Student: The target is the Crinkler effector protein N-terminal domain-containing protein from Gonapodya prolifera.

Target sequence: MAASTITLACLLLGENVPFEASIDPSSSVNTLKKVIKAELTPKLSEIAANDLKLWKVDVPYAARASITEDTLKEEGVMEPLKKISFYFPDQGSEEHIRVVVRRPQEEAS

Starting nanobody, numbered sequentially: QVQLQESGGGLVQPGGSLRLSCAASGTDVSRNTMGWYRQAPGKERELVASILPFLGPFYAESVEGRFTISRDNVKNTLYLQMNSLKPEDTAMYYCRDDKYGSWGQGTQVTVSS

Modelled complex:
């Protein structure tokens, strides 16, 4: 039978539409980046998965406006080689945003 | 091809209720992120409610506690129950299938005394 999975509510920084990513918790954060890129195809087609930066958060969706560049702390950054189970040992809240995704920084216009 | 047909809009007094329906074909409402959006005259479309295959539902702050998104997987239909309607809820309401980026034609909701 298939291995168990965890499903995480995710949000692109600066956007309001949530999406989910399902992944085997024994997988790495790098694998999660690939899952996220695939889930958002074609929105992220020009961006390498490794260039995405992920933060572990625990924010009710209604409070998502509080998620900004200034509020994302370095200690919340998910390290690429760590297992998902290191950050999310269980399913946790299904109604909170659990991962915030930042694209590579854009050139100022 | 994906087809989405909204219905259930109308004119209602403040404090009233309406139930919107979105009949879907060419897509499976249980397998894709589905949402209700609205657009008032002169404004951009905004997400009102979203339901994900496993997670959700999620609501815009302005409708939290008053609106309920749901789906019937047998009928392949998405619903939006709108209670305690306010004049600010007046808009064209659209169903959307996020996987295919498909929109319905919309159903008008007008809340006026």
């Amino acid at each position: 039978m298939a291995a168990s999975t965890i499903t995480l509510a995710c949000l692109l920084l600066g956007e309001n539409v949530p999406f989910e990513a399902s992944i085997d918790p024994s997988s790495s954060v790098n694998t999660l980046k690939k899952v996220i890129k695939a889930e958002l195809t074609p929105k992220l087609s020009e961006i390498a998965a490794n260039d995405l930066k992920l933060w572990k958060v625990d924010v009710p969706y209604a409070a998502r406006a509080s998620i900004t560049e200034d509020t994302l702390k370095e200690e919340g950054v998910m390290e690429p080689l760590k297992k998902i189970s290191f950050y999310f040992p269980d399913q946790g809240s299904e109604e909170h945003i659990r991962v915030v995704v930042r694209r590579p920084q854009e050139e100022a216009s | 091809q994906v087809q989405l047909q909204e219905s259930g809009g109308g004119l209602v007094q403040p404090g009233g209720s309406l139930r919107l329906s979105c009949a879907a074909s060419g897509t499976d409402v249980s397998r894709n992120t589905m949402g209700w959006y609205r657009q008032a005259p002169g404004k951009e479309r905004e997400l009102v409610a979203s339901i994900l295959p496993f997670l959700g539902p999620f609501y815009a702050e302005s409708v939290e506690g008053r609106f309920t998104i749901s789906r019937d997987n047998v009928k392949n239909t998405l619903y939006l129950q709108m209670n305690s309607l306010k004049p600010e809820d007046t808009a064209m309401y659209y169903c959307r299938d996020d996987k295919y980026g498909s929109w319905g034609q919309g159903t008008q909701v007008t809340v006026s005394s």

Tutor: The structures and binding effects here are all model predictions, so experiments might show something different.

Student: Does F58Y, in the binder's CDR2, weaken or strengthen the association with the target?

Tutor: It is predicted to weaken it. F58 lies against target P18, Y61 and E95, whereas the tyrosine variant has no reliable pose. The added hydroxyl may be hard to accommodate, but there are no new contacts to check that against.

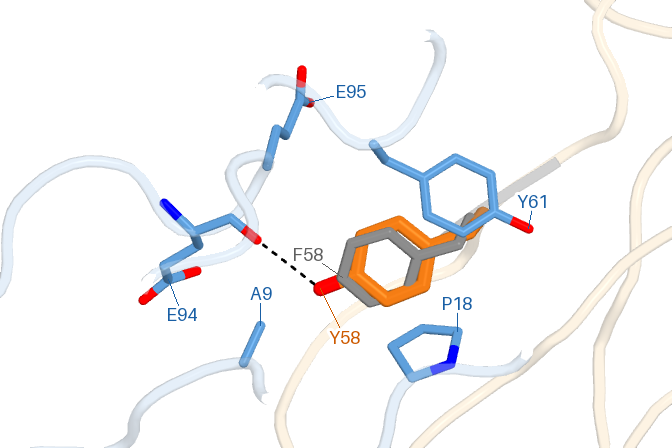
F58Y near target P18, Y61 and E95, with the old side chain gray, the new one orange and target residues blue. These views use one predicted model apiece and draw its polar contacts as dashes; a bond that most other predictions lack is treated as absent in the text.

Student: How does F54S, also in CDR2, fare against the baseline?

Tutor: It fares worse in the prediction. F54 rests on target T7, and its backbone hydrogen-bonds to E20. With serine, the binder cannot be placed confidently, so the cause is uncertain.

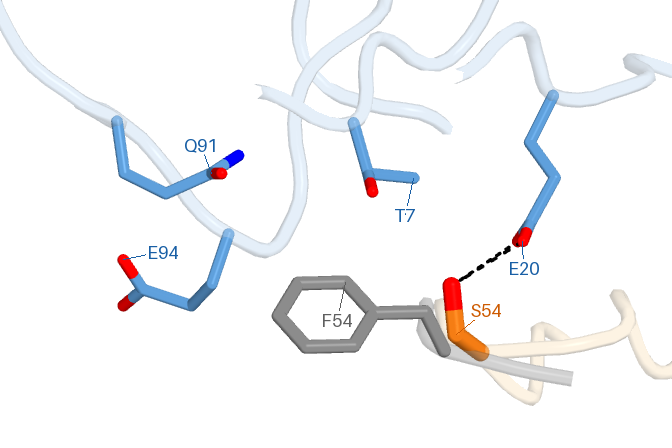
F54S with target T7, E20, Q91 and E94.

Student: Is binding impaired by D98E, in CDR3?

Tutor: Not at all; it is predicted to be enhanced. D98 only grazes target V17, while E98 settles against it. The charge is unchanged, so the extra methylene probably supplies useful reach. D98E joins the baseline.

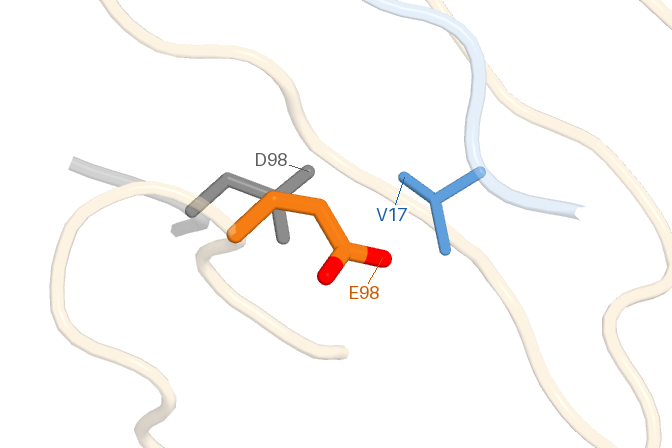
D98E beside target V17.

Student: With E98 in place, is the F54S variant a poorer binder?

Tutor: Yes, a poorer one, as modelled. Serine keeps the backbone hydrogen bond to target E20 and replaces the ring's contact with a side-chain hydrogen bond to that residue. However, binder F58 loses touch with target A9, and the new bond apparently does not cover the losses.

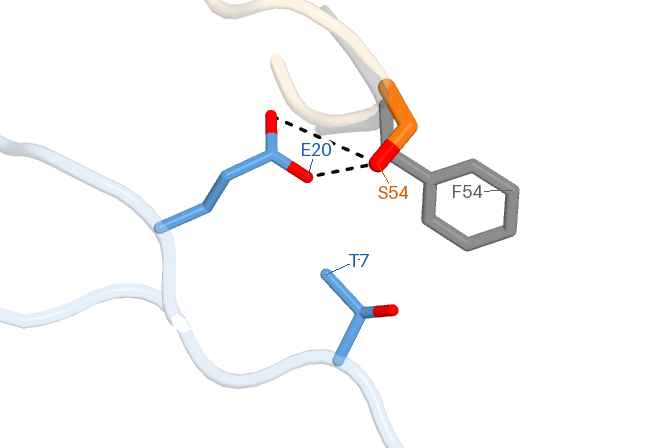
F54S with target T7 and E20.

Student: With L52K, in CDR2, is binding tightened or loosened?

Tutor: Greatly loosened, going by the prediction. L52 nestles against target P18, F19 and E20, and the lysine variant finds no dependable pose. Even with acidic E20 nearby, a charge probably suits this largely nonpolar contact badly.

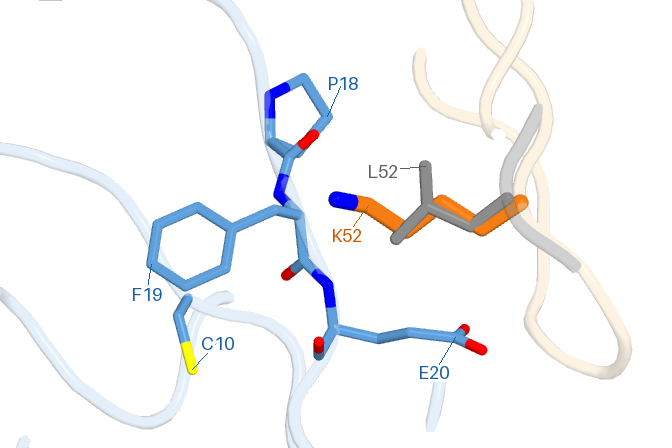
L52K laid onto the earlier design's pose, with target C10, P18, F19 and E20.

Student: Does L55F, in the same loop, weaken or strengthen the association?

Tutor: It weakens it sharply in the model. L55 fits against target T7, L8, A9, E20 and E94, with a backbone hydrogen bond to E20. Phenylalanine keeps all but L8, yet the pose shifts: binder S50 leaves P18, L52 leaves F19 and F58 leaves A9. The ring seems to push the loop out of position.

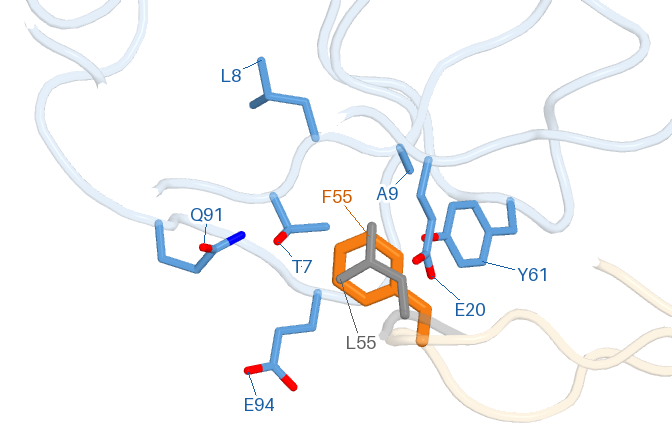
L55F with target T7, L8, A9, E20 and E94.

Student: How does Y59F compare with the baseline?

Tutor: It is expected to fare about equally. Y59, in CDR2, just brushes target Y61, A62 and R64, and phenylalanine still brushes Y61 and A62. The hydroxyl appears to matter little, and the baseline keeps Y59.

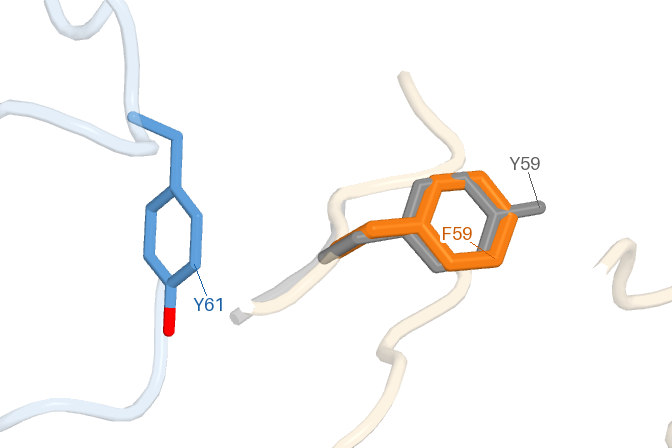
Y59F near target Y61.

Student: Is binding impaired by L55Y?

Tutor: Yes, the prediction has it impaired. Tyrosine adds hydrogen bonds to the target's T7 backbone and Q91, and binder F54 gains contact with Q91. But position 55 loses L8, the pose moves, and binder S50 and F58 lose P18 and A9 respectively. The polar gains may only partly offset a ring's poor fit.

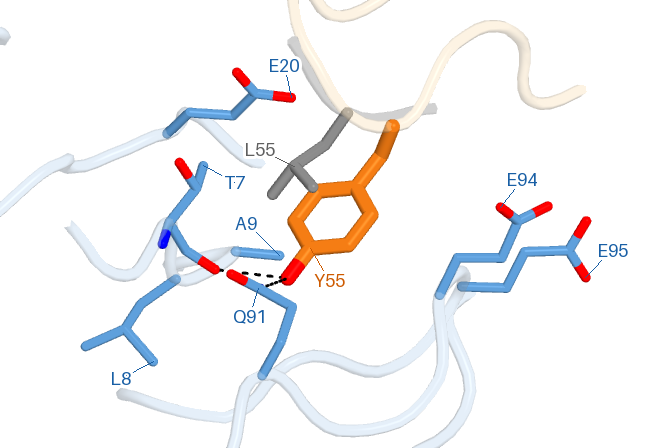
L55Y with target T7, L8, A9, E20 and Q91.

Student: Is the S50G variant, in CDR2, a poorer binder than the baseline?

Tutor: No, it is predicted to be a better one. S50 touches target P18, while glycine makes no lasting contact. The pose shifts so that binder L52 reaches target Y61, the L55 backbone hydrogen-bonds to Y61, and F58 meets V17. In exchange, L55 gives up E94, and F58 gives up A9 and E95. Removing the side chain plausibly lets the loop settle better. S50G is carried forward.

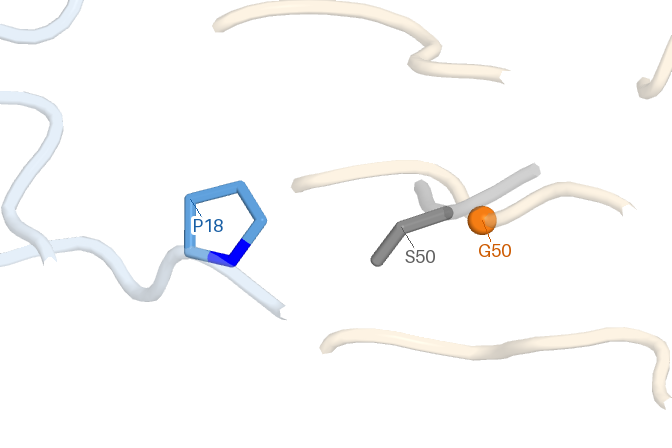
S50G beside target P18.

Student: With F58L, is binding tightened or loosened?

Tutor: Much loosened, by the look of the model. F58 now lies against target V17, P18 and Y61. Leucine keeps P18 and Y61 and reaches R64, but misses V17, and binder L52 loses Y61. A broad, flat ring seems to cover this patch better than a branched chain.

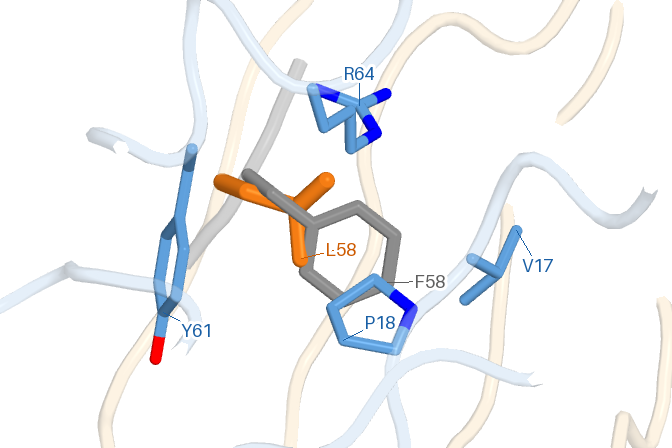
F58L with target V17, P18, Y61 and R64.

Student: Does F58M weaken or strengthen the association?

Tutor: It is computed to weaken it greatly. Methionine also holds target P18 and Y61 without V17. Binder F54 loses its ring contact with E20, and L55 loses L8 and its bond to Y61, though it regains E94. Being nonpolar is apparently not enough at position 58.

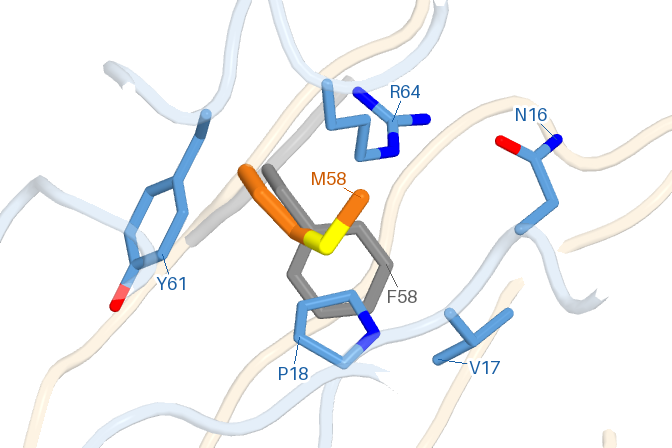
F58M with target V17, P18 and Y61.

Student: How does L52I fare against the baseline?

Tutor: Far worse, the prediction says. Isoleucine retains leucine's contacts with target P18, E20 and Y61 but misses F19, and binder L55 loses its backbone bond to E20. The side chains are the same size, so branching nearer the backbone probably spoils the fit.

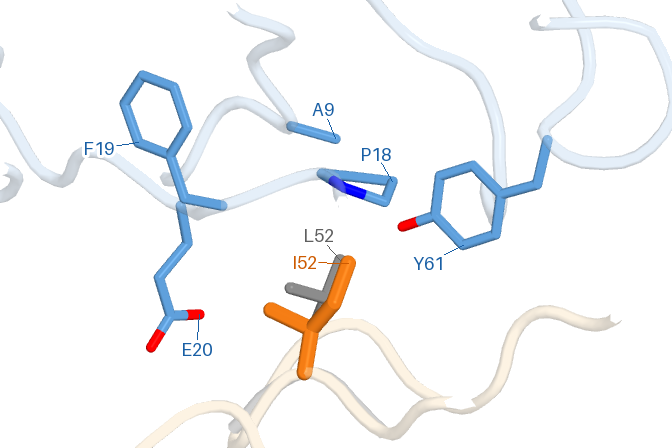
L52I with target P18, F19, E20 and Y61.

Student: Is binding impaired by F58D?

Tutor: Yes, severely, as modelled. The binder adopts a different pose, in which position 58 abandons target V17, P18 and Y61 and hydrogen-bonds to S28 and N30. A small, charged side chain is likely a poor match for the original nonpolar patch.

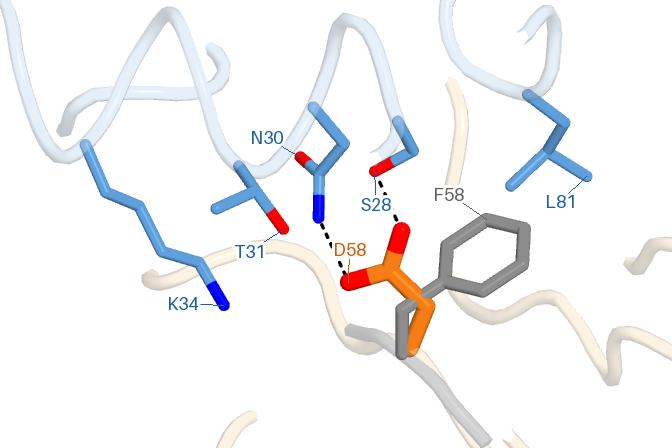
F58D with the old binder laid onto the new pose, near target S28 and N30.

Student: Is the L52Y variant a poorer binder?

Tutor: Yes, it is predicted to be much poorer. Tyrosine keeps target P18, F19 and E20 but trades Y61 for A9. Binder L55 stops nestling against L8 and E20 and loses its bond to Y61. Binder L47 gains Y61 and L55 gains E94, but the larger ring seems to unseat the loop.

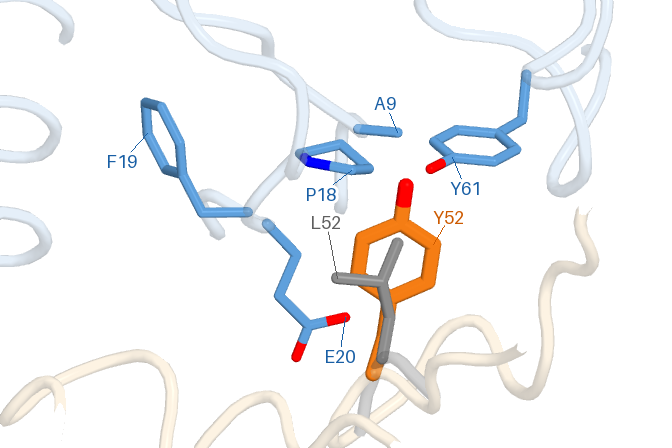
L52Y with target A9, P18, F19, E20 and Y61.

Student: With P57L, in CDR2, is binding tightened or loosened?

Tutor: Seemingly neither, in the model. P57 skims target Y61 and E95. Leucine, which has the backbone NH that proline lacks, forms a backbone hydrogen bond to E95, without evident benefit. The baseline keeps P57.

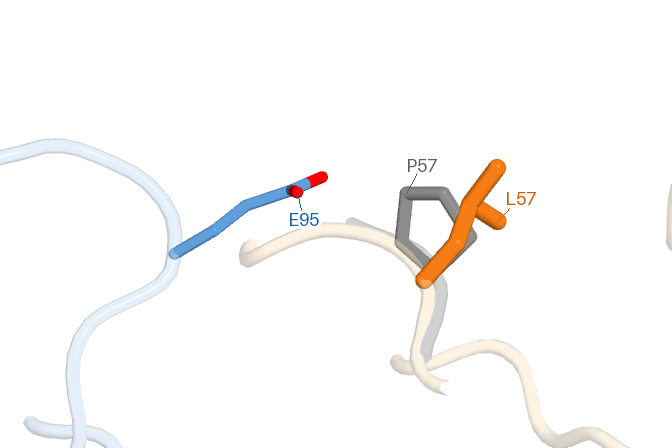
P57L beside target E95.

Student: Now that G50 is present, does L55Y weaken or strengthen the association?

Tutor: It is again predicted to weaken it. Tyrosine bonds to the target's T7 backbone and Q91 and touches E94, while binder K99 bonds to the T41 backbone. Yet position 55 loses L8 and its bond to Y61, and binder F54's ring leaves E20. Leucine's fit appears to be worth more than the additions.

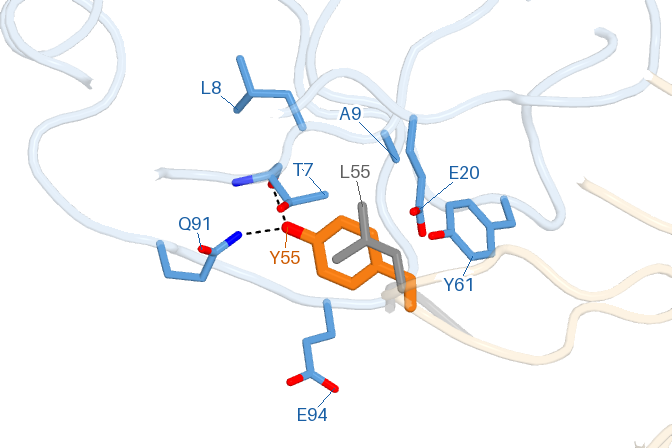
L55Y with target T7, L8, E20, Y61 and Q91.

Student: And how does F54S fare on the baseline with G50 and E98?

Tutor: It fares better in this prediction. Serine again keeps the backbone bond to target E20 and swaps ring contact for a side-chain hydrogen bond, a natural pairing of hydroxyl and carboxylate. This time nothing is lost elsewhere. Only S50G separates this round from the previous attempt, so the shifted pose probably lets the swap pay off. F54S joins the baseline.

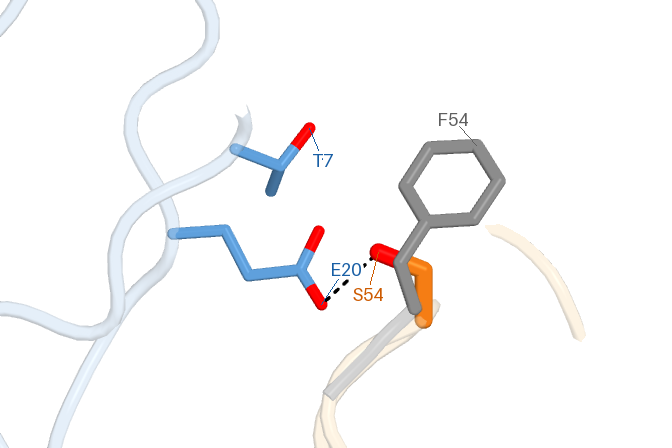
F54S with target T7 and E20.

Student: Is binding impaired by L55Q?

Tutor: Yes, it is expected to be impaired. Glutamine keeps contact with target T7, A9 and E20, and the backbone bonds to E20 and Y61, but loses L8. Both aromatic replacements lose L8 too, which suggests that leucine's nonpolar, branched tip matters here.

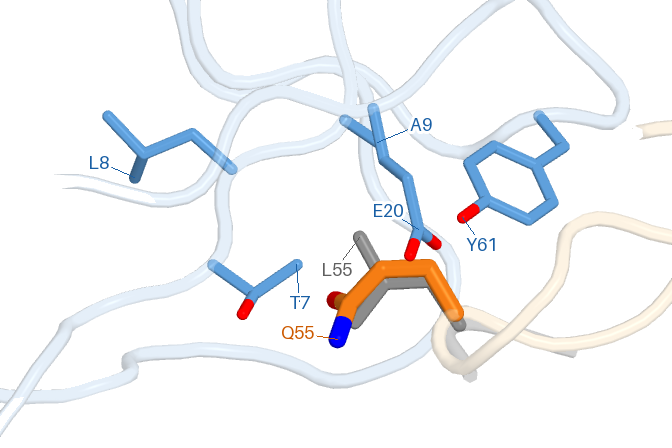
L55Q with target T7, L8, A9, E20 and Y61.

Student: Which design is best overall?

Tutor: The one carrying S50G, F54S and D98E. It is predicted to bind far better than the start, with a confidently modelled interface.

Its sequence: QVQLQESGGGLVQPGGSLRLSCAASGTDVSRNTMGWYRQAPGKERELVAGILPSLGPFYAESVEGRFTISRDNVKNTLYLQMNSLKPEDTAMYYCRDEKYGSWGQGTQVTVSS

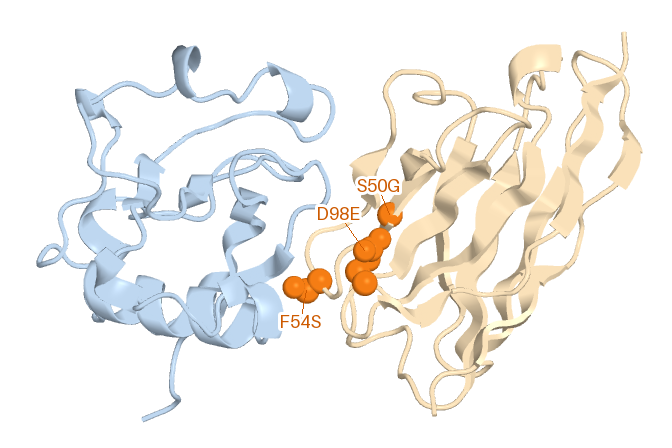
The final complex, with the target pale blue, the binder pale orange and the changed side chains as orange spheres.

Student: So what does this target want from a binder?

Tutor: The predictions favor a closely fitted CDR2 carried by three nonpolar side chains. Position 52 wants leucine, against target P18, F19, E20 and Y61. Position 55 wants leucine, against T7, L8, A9 and E20, with backbone bonds to E20 and Y61. Position 58 wants phenylalanine, against V17, P18, Y61 and R64.

Around that core, they favor glycine at 50, glutamate at 98 to reach target V17, and serine at 54 to bond with E20, though the serine helps only once G50 is present. Positions 57 and 59 tolerate the changes tried.

They argue against charge at 52 or 58, larger rings at 52 or 55, glutamine at 55, and even conservative changes such as L52I or F58Y. In these models, an extra hydrogen bond does not make up for disturbing the nonpolar core.